The target is a cupin type-2 domain-containing protein from Flavihumibacter, and the sequence used may represent a single domain of it. The binder is a nanobody (VHH), modelled against a site formed mainly by strands and loops, with a small helical contribution.

Target sequence: MLHLNDIPAKEFLPGLFGKMLHGESSTLGVWEIRKGAVIPEHSHVNEQITYITEGELQMTIGGKTTVFGPGNVQVIPPNVPHSGLALTDCRVIDSWTPVREAYR

Starting nanobody sequence: QVQLVETGGGLVQAGGSLRLSCAASGNILNIAYSGWFRQAPGKQRELVAAIISRDRLYYADSVKGRFTISRDNTKGSVYLQMNSLKPEDTAVYYCAAVERGDDFDFAFYWGRGTQVTVSS

Here is the predicted structure of the unmutated complex.
């Protein structure tokens, strides 16, 4: 059993701090995102499920822009382009299937 | 090896202006993001302004209407014009750039920072 406090955070992009837990088939990411941080548009073969627990995160998914607040959840299908802009400080939980190798 | 170098910081009276410049010492290909951050003593680093794409700029609420970010693609330099400066703008200002690699590889670079001090 692991506690998040025992997992070191890494700055993956300016203002984007993540803790990654890799299983055999999936990755769980716990993000702390500083207000104004940008997640540039990208895509990946992994199906992603995004869960916003705190703050407001503006996301563009497949060309559609929506603001996600606490409690909002979204499936991002494989290979769908997406980007983000933190309108406040945010806490976000992402899952990827298969394992997000780029974050190892 | 890429290095970002900030210039243009210094001491200025409230109401004054400064222009920060950020230059890269190497080649940064395929820029996904250029931005300016600042960190005041005892505070977390915060985003001030960014060029997110050719058509999209971001400004923190505290600087809207006073600061302007721009880029000279010929020189590869990024600028922050800071007008109507206030004491609360006092901070170390850092340039940042994000390079898009293959697939999901982003590389990002920080400058060493330049001090901006606004006296009352």
């Amino acid at each position: 059993m692991l506690h998040l406090n025992d997992i070191p955070a890494k700055e993956f992009l300016p203002g984007l701090f993540g803790k990654m837990l890799h299983g055999e088939s999936s990755t769980l990411g716990v993000w702390e995102i500083r207000k104004g941080a940008v997640i540039p548009e990208h895509s990946h073969v992994n199906e992603q499920i995004t869960y916003i627990t705190e703050g407001e995160l503006q996301m563009t998914i497949g060309g559609k822009t929506t603001v996600f607040g606490p409690g909002n959840v979204q499936v991002i299908p494989p290979n769908v382009p997406h980007s983000g802009l933190a309108l406040t400080d945010c806490r976000v939980i992402d899952s990827w299937t298969p394992v997000r190798e780029a974050y190892r | 090896q890429v290095q970002l170098v900030e210039t243009g910081g210094g001491l200025v009276q409230a109401g004054g202006s400064l222009r920060l410049s950020c230059a890269a010492s190497g080649n940064i290909l395929n820029i996904a993001y250029s931005g300016w951050f600042r960190q005041a003593p005892g505070k977390q680093r915060e985003l001030v302004a960014a060029i997110i794409s050719r058509d999209r700029l971001y400004y923190a609420d505290s600087v809207k209407g006073r600061f302007t970010i721009s880029r000279d693609n010929t020189k590869g330099s990024v600028y922050l014009q800071m007008n109507s400066l206030k004491p609360e703008d006092t901070a170390v200002y850092y340039c940042a750039a994000v390079e898009r690699g293959d697939d999901f590889d982003f590389a990002f670079y920080w400058g060493r920072g330049t001090q901006v001090t606004v006296s009352s």

Every structure and binding outcome described here is computed rather than measured. Residues are numbered sequentially along each chain, not by an antibody scheme. Each variant is compared with the baseline, the best design up to that point.

## Variant 1: R56K

Binder Arg56, in CDR2, grazes target Gln58 and Leu85. Replacing it with lysine leaves predicted affinity about the same, and the starting design remains the baseline. Lysine keeps the positive charge and a marginal contact with target Gln58, so the guanidinium group probably contributes little.

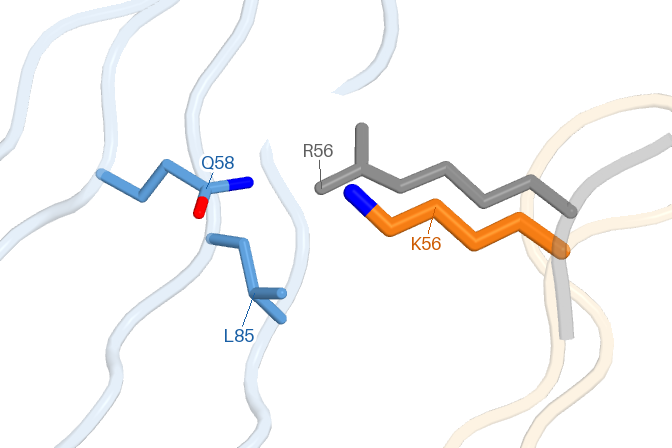
R56K beside target Gln58 and Leu85, with the old side chain in gray, the new one in orange and target residues in blue. Throughout, dashed lines are the polar contacts of just the one model drawn; the discussion ignores those that don't recur across predictions.

## Variant 2: Y58L+D102P

Binder Tyr58, in CDR2, rests against target Gly36 and Leu85, whereas Asp102, in CDR3, has no stable target contact. The double mutant ranks higher and becomes the baseline. Leu58 retains only the contact with target Leu85, and Pro102 stays off the interface. Leucine may suit its aliphatic neighbour, or proline may stiffen CDR3, but the effects cannot be separated.

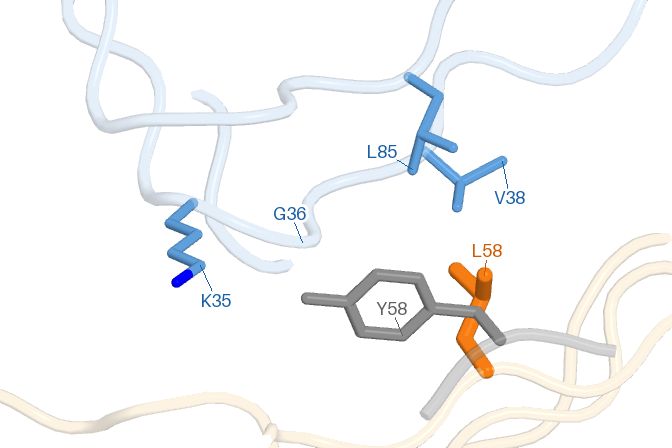
Y58L with target Lys35, Gly36, Val38 and Leu85.

## Variant 3: R56K+R100S

Binder Arg56 lightly contacts target Gln58 and Leu85, while Arg100 of CDR3 hydrogen-bonds to the backbone of target Glu41. The predicted effect of replacing both is neutral, and the baseline stands. Neither new residue engages the target consistently, which suggests that this hydrogen bond is dispensable.

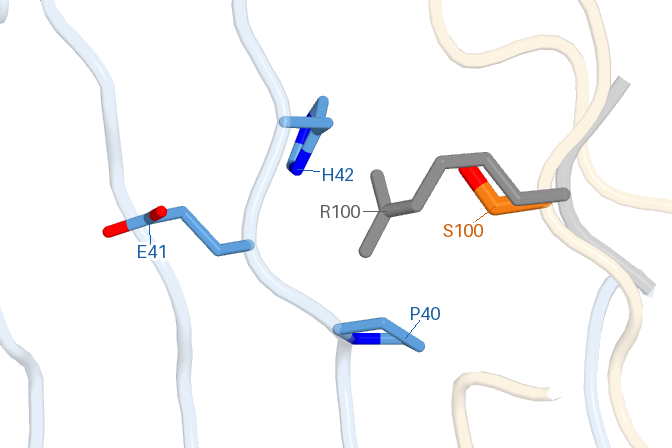
R100S with target Pro40, Glu41 and His42.

## Variant 4: F108L

Binder Phe108, in CDR3, lies across target Glu11, Phe12, Leu13 and Pro14. With leucine here, predicted affinity is higher, and the mutation is carried forward.

Leu108 keeps all these partners except Phe12. Elsewhere, binder Tyr33 reaches target Pro14, and framework Arg45 forms a salt bridge with target Glu11. Binder Gln44, Leu47 and Asp61 lose their respective contacts with target Arg34, Gly36 and Lys35. The smaller hydrophobic side chain may let the nanobody settle toward the target's Glu11 to Pro14 segment.

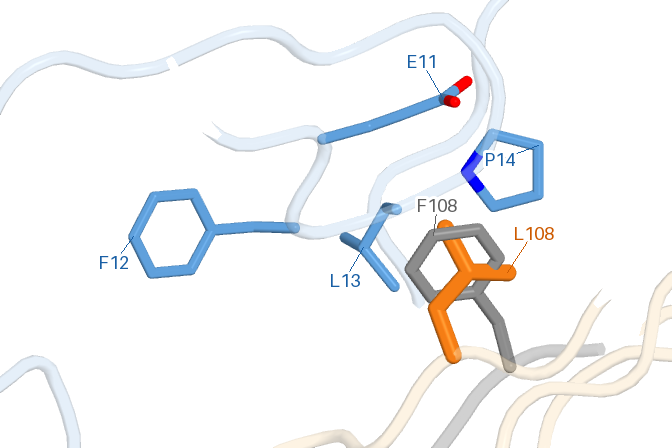
F108L with target Glu11, Phe12, Leu13 and Pro14.

## Variant 5: A32Q

Binder Ala32, in CDR1, sits against target Pro40. Glutamine is predicted to weaken binding and is not retained. It still contacts Pro40, but a long polar side chain is plausibly a poorer match for the nonpolar ring.

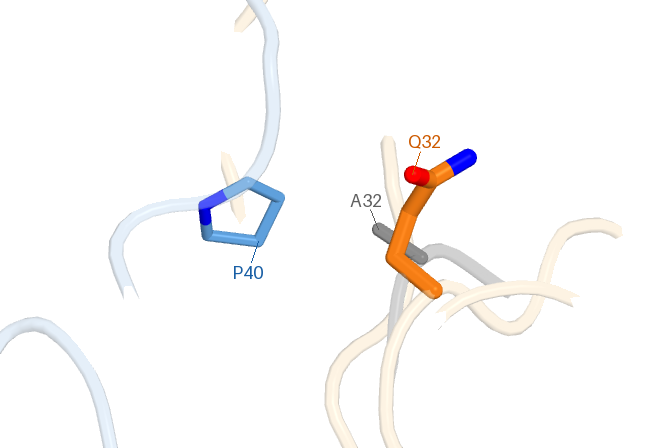
A32Q beside target Pro40.

## Variant 6: S34N

Binder Ser34, in CDR1, makes no persistent contact with the target. The asparagine variant ranks about level with the baseline, which is kept. Asn34 also finds no target partner, consistent with a polar exchange outside the contact surface.

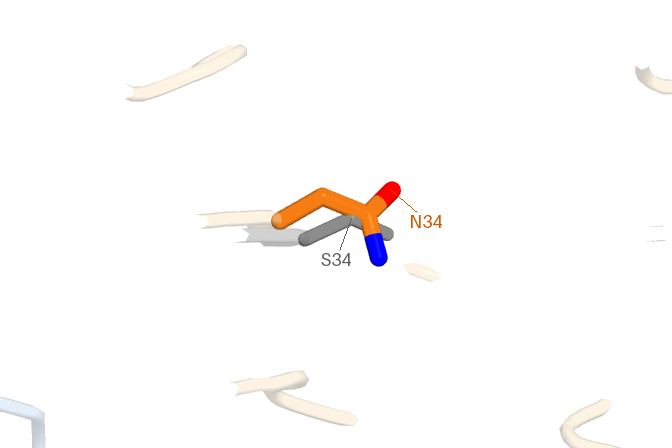
S34N, with no target residue near enough to be drawn.

## Variant 7: D105E

Binder Asp105, in CDR3, touches Ala102 in a target helix. Lengthening it to glutamate has no clear predicted effect, so aspartate stays. The charge and the Ala102 contact are preserved, and the loss of a hydrogen bond between binder Trp110 and target Glu11 carries no evident cost.

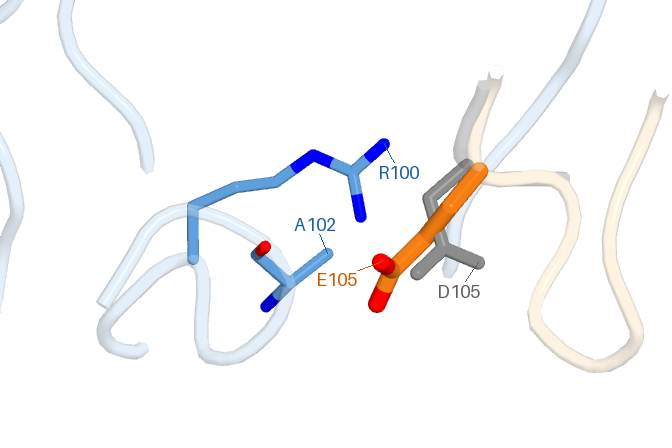
D105E with target Arg100 and Ala102.

## Variant 8: F104G

Binder Phe104, in CDR3, leans on target Ser43. Removing its side chain gives a better predicted binder, which becomes the baseline. The Gly104 backbone hydrogen-bonds to target Arg100, and framework Gln44 gains contact with target Arg34. An aromatic ring probably gains little from a small polar serine, whereas glycine may allow a loop conformation that presents the backbone to the arginine.

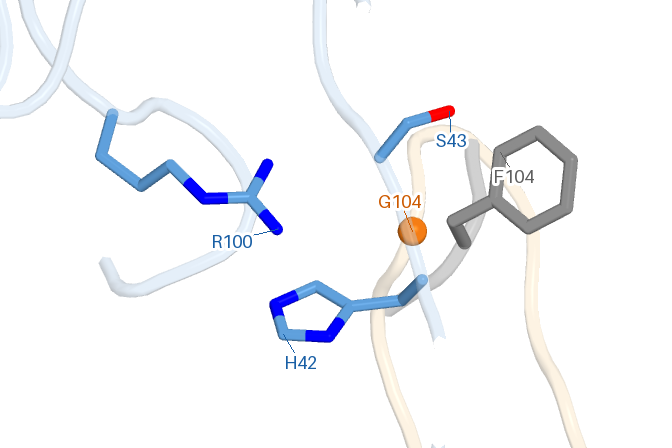
F104G with target His42, Ser43 and Arg100.

## Variant 9: V98R+F106M

In the binder's CDR3, Val98 contacts target Leu13 and Pro14, and Phe106 nestles among target Leu13, Pro40 and His42. Predicted affinity is far lower with both mutated, and the pair is discarded. The complex cannot be modelled reliably, so the new contacts are unknown. Placing a charge on a hydrophobic patch, losing the aromatic ring, or both could be responsible.

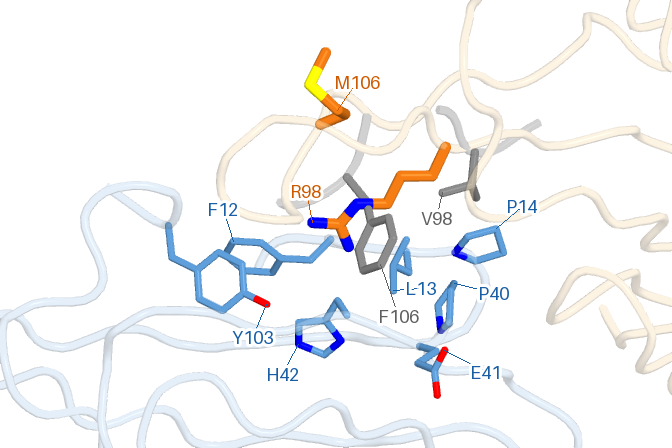
V98R+F106M with target residues including Leu13, Pro14, Pro40 and His42.

## Variant 10: A96E+L108Y

Binder Ala96, at the base of CDR3, just reaches target Pro14, and binder Leu108 covers target Glu11, Leu13 and Pro14. The variant ranks far lower and is dropped. Glu96 now presses on Pro14 and Tyr108 keeps the leucine's partners, but framework Phe37, Gln44 and Trp110 lose their packing against target Pro14, Arg34 and Glu11, respectively. The added bulk may displace the framework, and a carboxylate beside proline may be costly to bury.

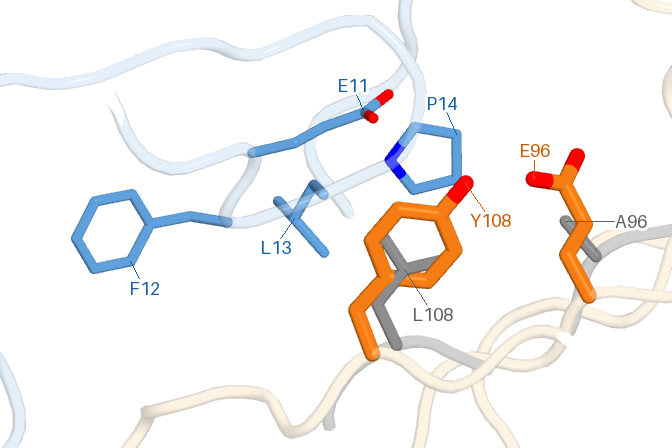
A96E+L108Y with target Glu11, Phe12, Leu13 and Pro14.

## Variant 11: D105Y+L108Y

Tyrosine replaces both binder Asp105, which contacts target Ala102, and binder Leu108, which contacts target Glu11, Leu13 and Pro14. The predicted effect is strongly negative, and the baseline is unchanged.

Tyr105 adds target Tyr103 as a partner, while Tyr108 adds target Phe12 and a hydrogen bond to the Glu11 backbone. Binder Leu58 regains target Leu85. However, binder Tyr33 shifts from target Pro14 to Pro40, and target Glu11 loses its salt bridge with binder Arg45 and its packing with binder Trp110. The gains seen with F108L are thus reversed, which points to the aromatic ring at 108, although D105Y may share responsibility.

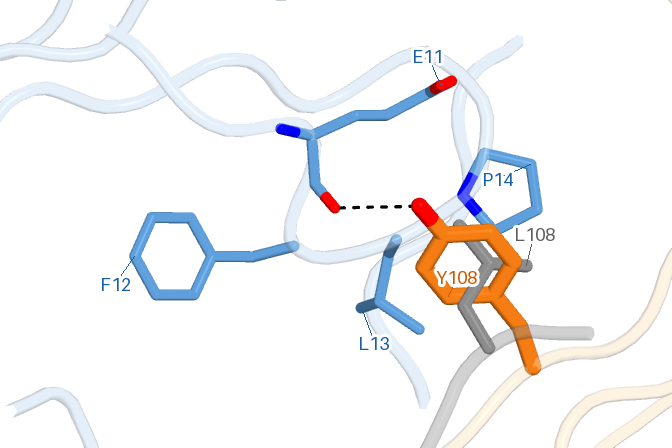
L108Y with target Glu11, Phe12, Leu13 and Pro14.

## Variant 12: A32V

Valine replaces binder Ala32, the neighbour of target Pro40. Predicted affinity is essentially unchanged, and alanine is kept. Val32 maintains the contact, so a compact nonpolar residue appears to fit. Binder Arg100 gains target His42, while binder Gln44 and Trp110 lose packing with target Arg34 and Glu11.

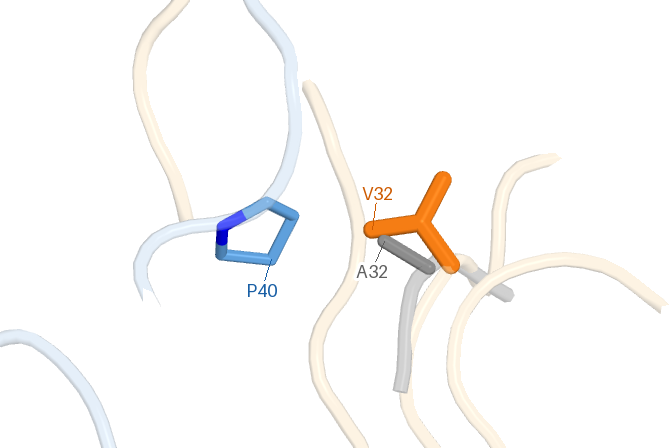
A32V beside target Pro40.

## Variant 13: Y33D+G104V

Binder Tyr33, in CDR1, spans target Pro14 and Val38, and the backbone of binder Gly104 bonds to target Arg100. The double mutant is a far poorer predicted binder and is rejected. No dependable binding geometry emerges. Aspartate may leave a nonpolar surface uncovered, and valine may restrict the CDR3 backbone, but neither effect is isolated.

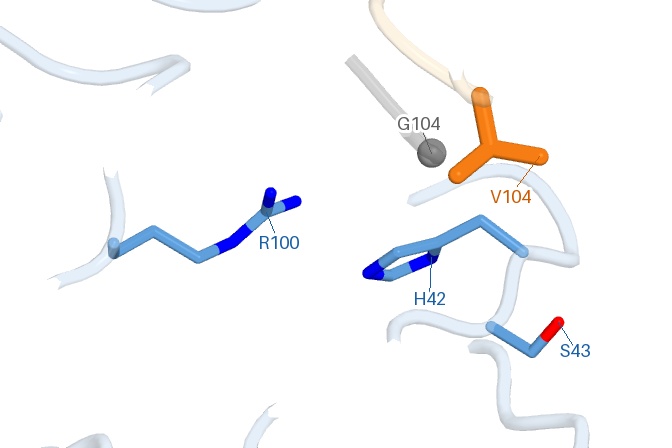
G104V with target His42, Ser43 and Arg100.

## Variant 14: A32V+P102E

Binder Ala32 adjoins target Pro40, whereas Pro102 of CDR3 has no regular target partner. Mutating both leaves the ranking much the same, so neither change is adopted. Val32 still meets Pro40 and Glu102 stays free of the target. Binder Arg100 again gains target His42, and binder Trp110 loses its packing with target Glu11. Since A32V alone is neutral, proline at 102 seems unnecessary in this background.

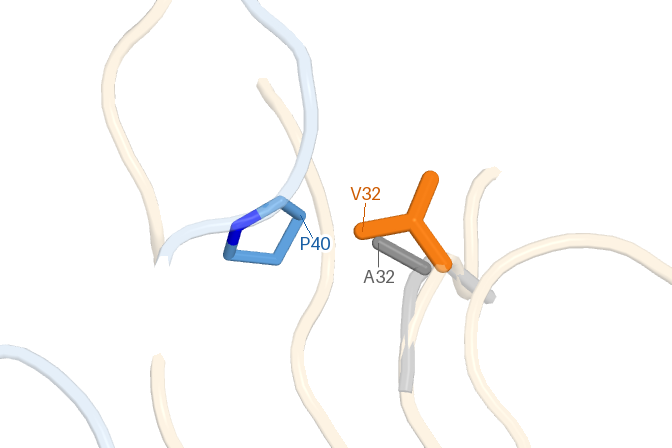
A32V next to target Pro40.

## Variant 15: A32G+F106L

Binder Ala32 and Phe106 both contact target Pro40, and the phenylalanine also meets target Leu13 and His42. Shrinking both is predicted to weaken binding greatly, and the baseline holds. Gly32 only brushes Pro40. Leu106 keeps the ring's partners, but binder Asp103 and Gly104 lose their backbone hydrogen bonds to target Arg100. The ring may help position CDR3, although the glycine could also contribute to the loss.

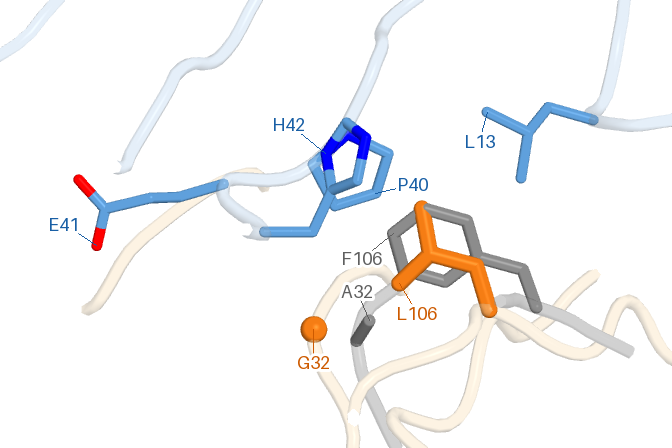
A32G+F106L with target Leu13, Pro40, Glu41 and His42.

## Variant 16: G104Y

Binder Gly104 engages target Arg100 through its backbone. With tyrosine in its place, predicted affinity is lower, so glycine remains. Tyr104 trades that bond for contact with target Ser43, as phenylalanine had, supporting the inference that backbone access matters more here than aromatic surface.

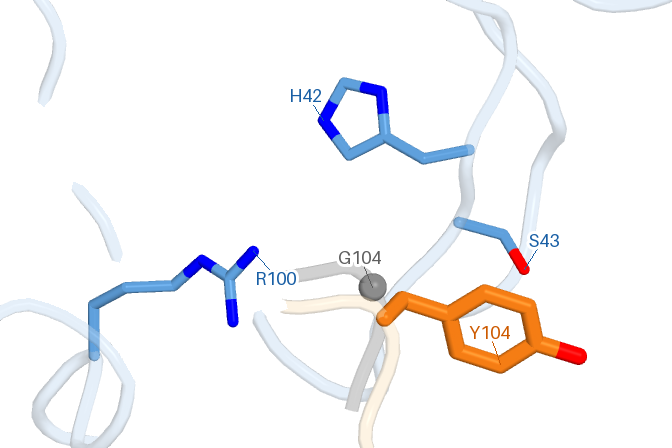
G104Y with target His42, Ser43 and Arg100.

## Variant 17: R56K

In the current baseline, binder Arg56 has no lasting target contact. Lysine again makes no appreciable predicted difference and is not adopted. It too stays clear of the target, as expected of a peripheral position.

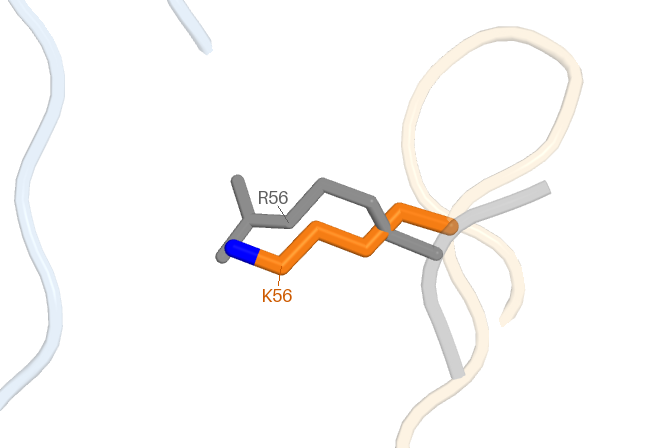
R56K, with no target residue close enough to appear.

## Variant 18: A32G+R100L

Binder Ala32 rests on target Pro40, and binder Arg100 bonds to the backbone of target Glu41. This pair of mutations ranks lower and is set aside. Gly32 makes only glancing contact with Pro40, as does Leu100 with Pro40 and Glu41. Because losing the hydrogen bond is tolerated in R56K+R100S, the missing alanine methyl is a plausible cause, though a penalty from leucine cannot be excluded.

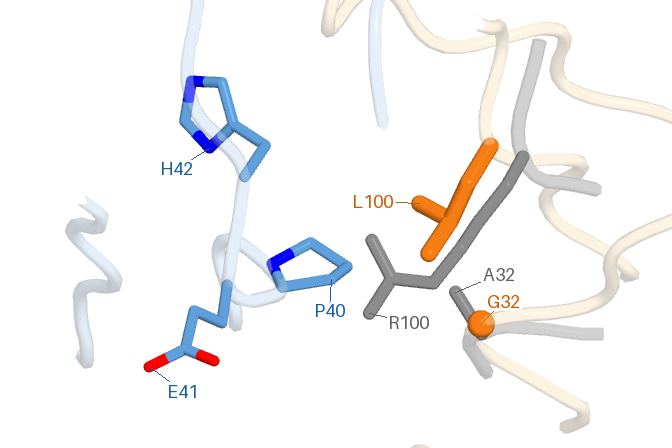
A32G+R100L with target Pro40, Glu41 and His42.

## The resulting design

The best design is variant 8, carrying Y58L+D102P+F104G+F108L. It ranks far higher than the starting nanobody, and its interface is predicted with confidence.

Final sequence: QVQLVETGGGLVQAGGSLRLSCAASGNILNIAYSGWFRQAPGKQRELVAAIISRDRLLYADSVKGRFTISRDNTKGSVYLQMNSLKPEDTAVYYCAAVERGPDGDFALYWGRGTQVTVSS

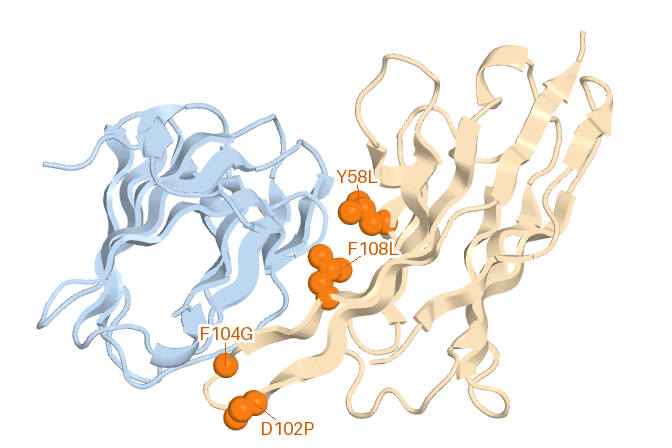
The final complex, with the target in pale blue, the binder in pale orange and side chains that differ from the start as orange spheres.

The predictions favor a hydrophobic core over target Leu13, Pro14, Val38 and Pro40. The binder supplies it with aromatic Tyr33, Phe37, Phe106 and Trp110, aliphatic Ile52, Val98 and Leu108, and alanine or valine at 32. Polar contacts surround this core: binder Arg45 and Trp110 engage target Glu11, binder Gln44 engages target Arg34, and the backbones of binder Asp103 and Gly104 bond to target Arg100. Binder positions 34, 56 and 102 tolerate the substitutions tried, as does 105 when it stays acidic.

The clearest preferences, each resting on single mutations, are for leucine over phenylalanine at binder position 108, glycine over an aromatic residue at 104, and a small nonpolar residue over glutamine at 32. With less certainty, because the mutations come in pairs, the predictions also favor avoiding charge at 33, 96 and 98, glycine at 32, tyrosine at 108, and loss of the aromatic ring at 106.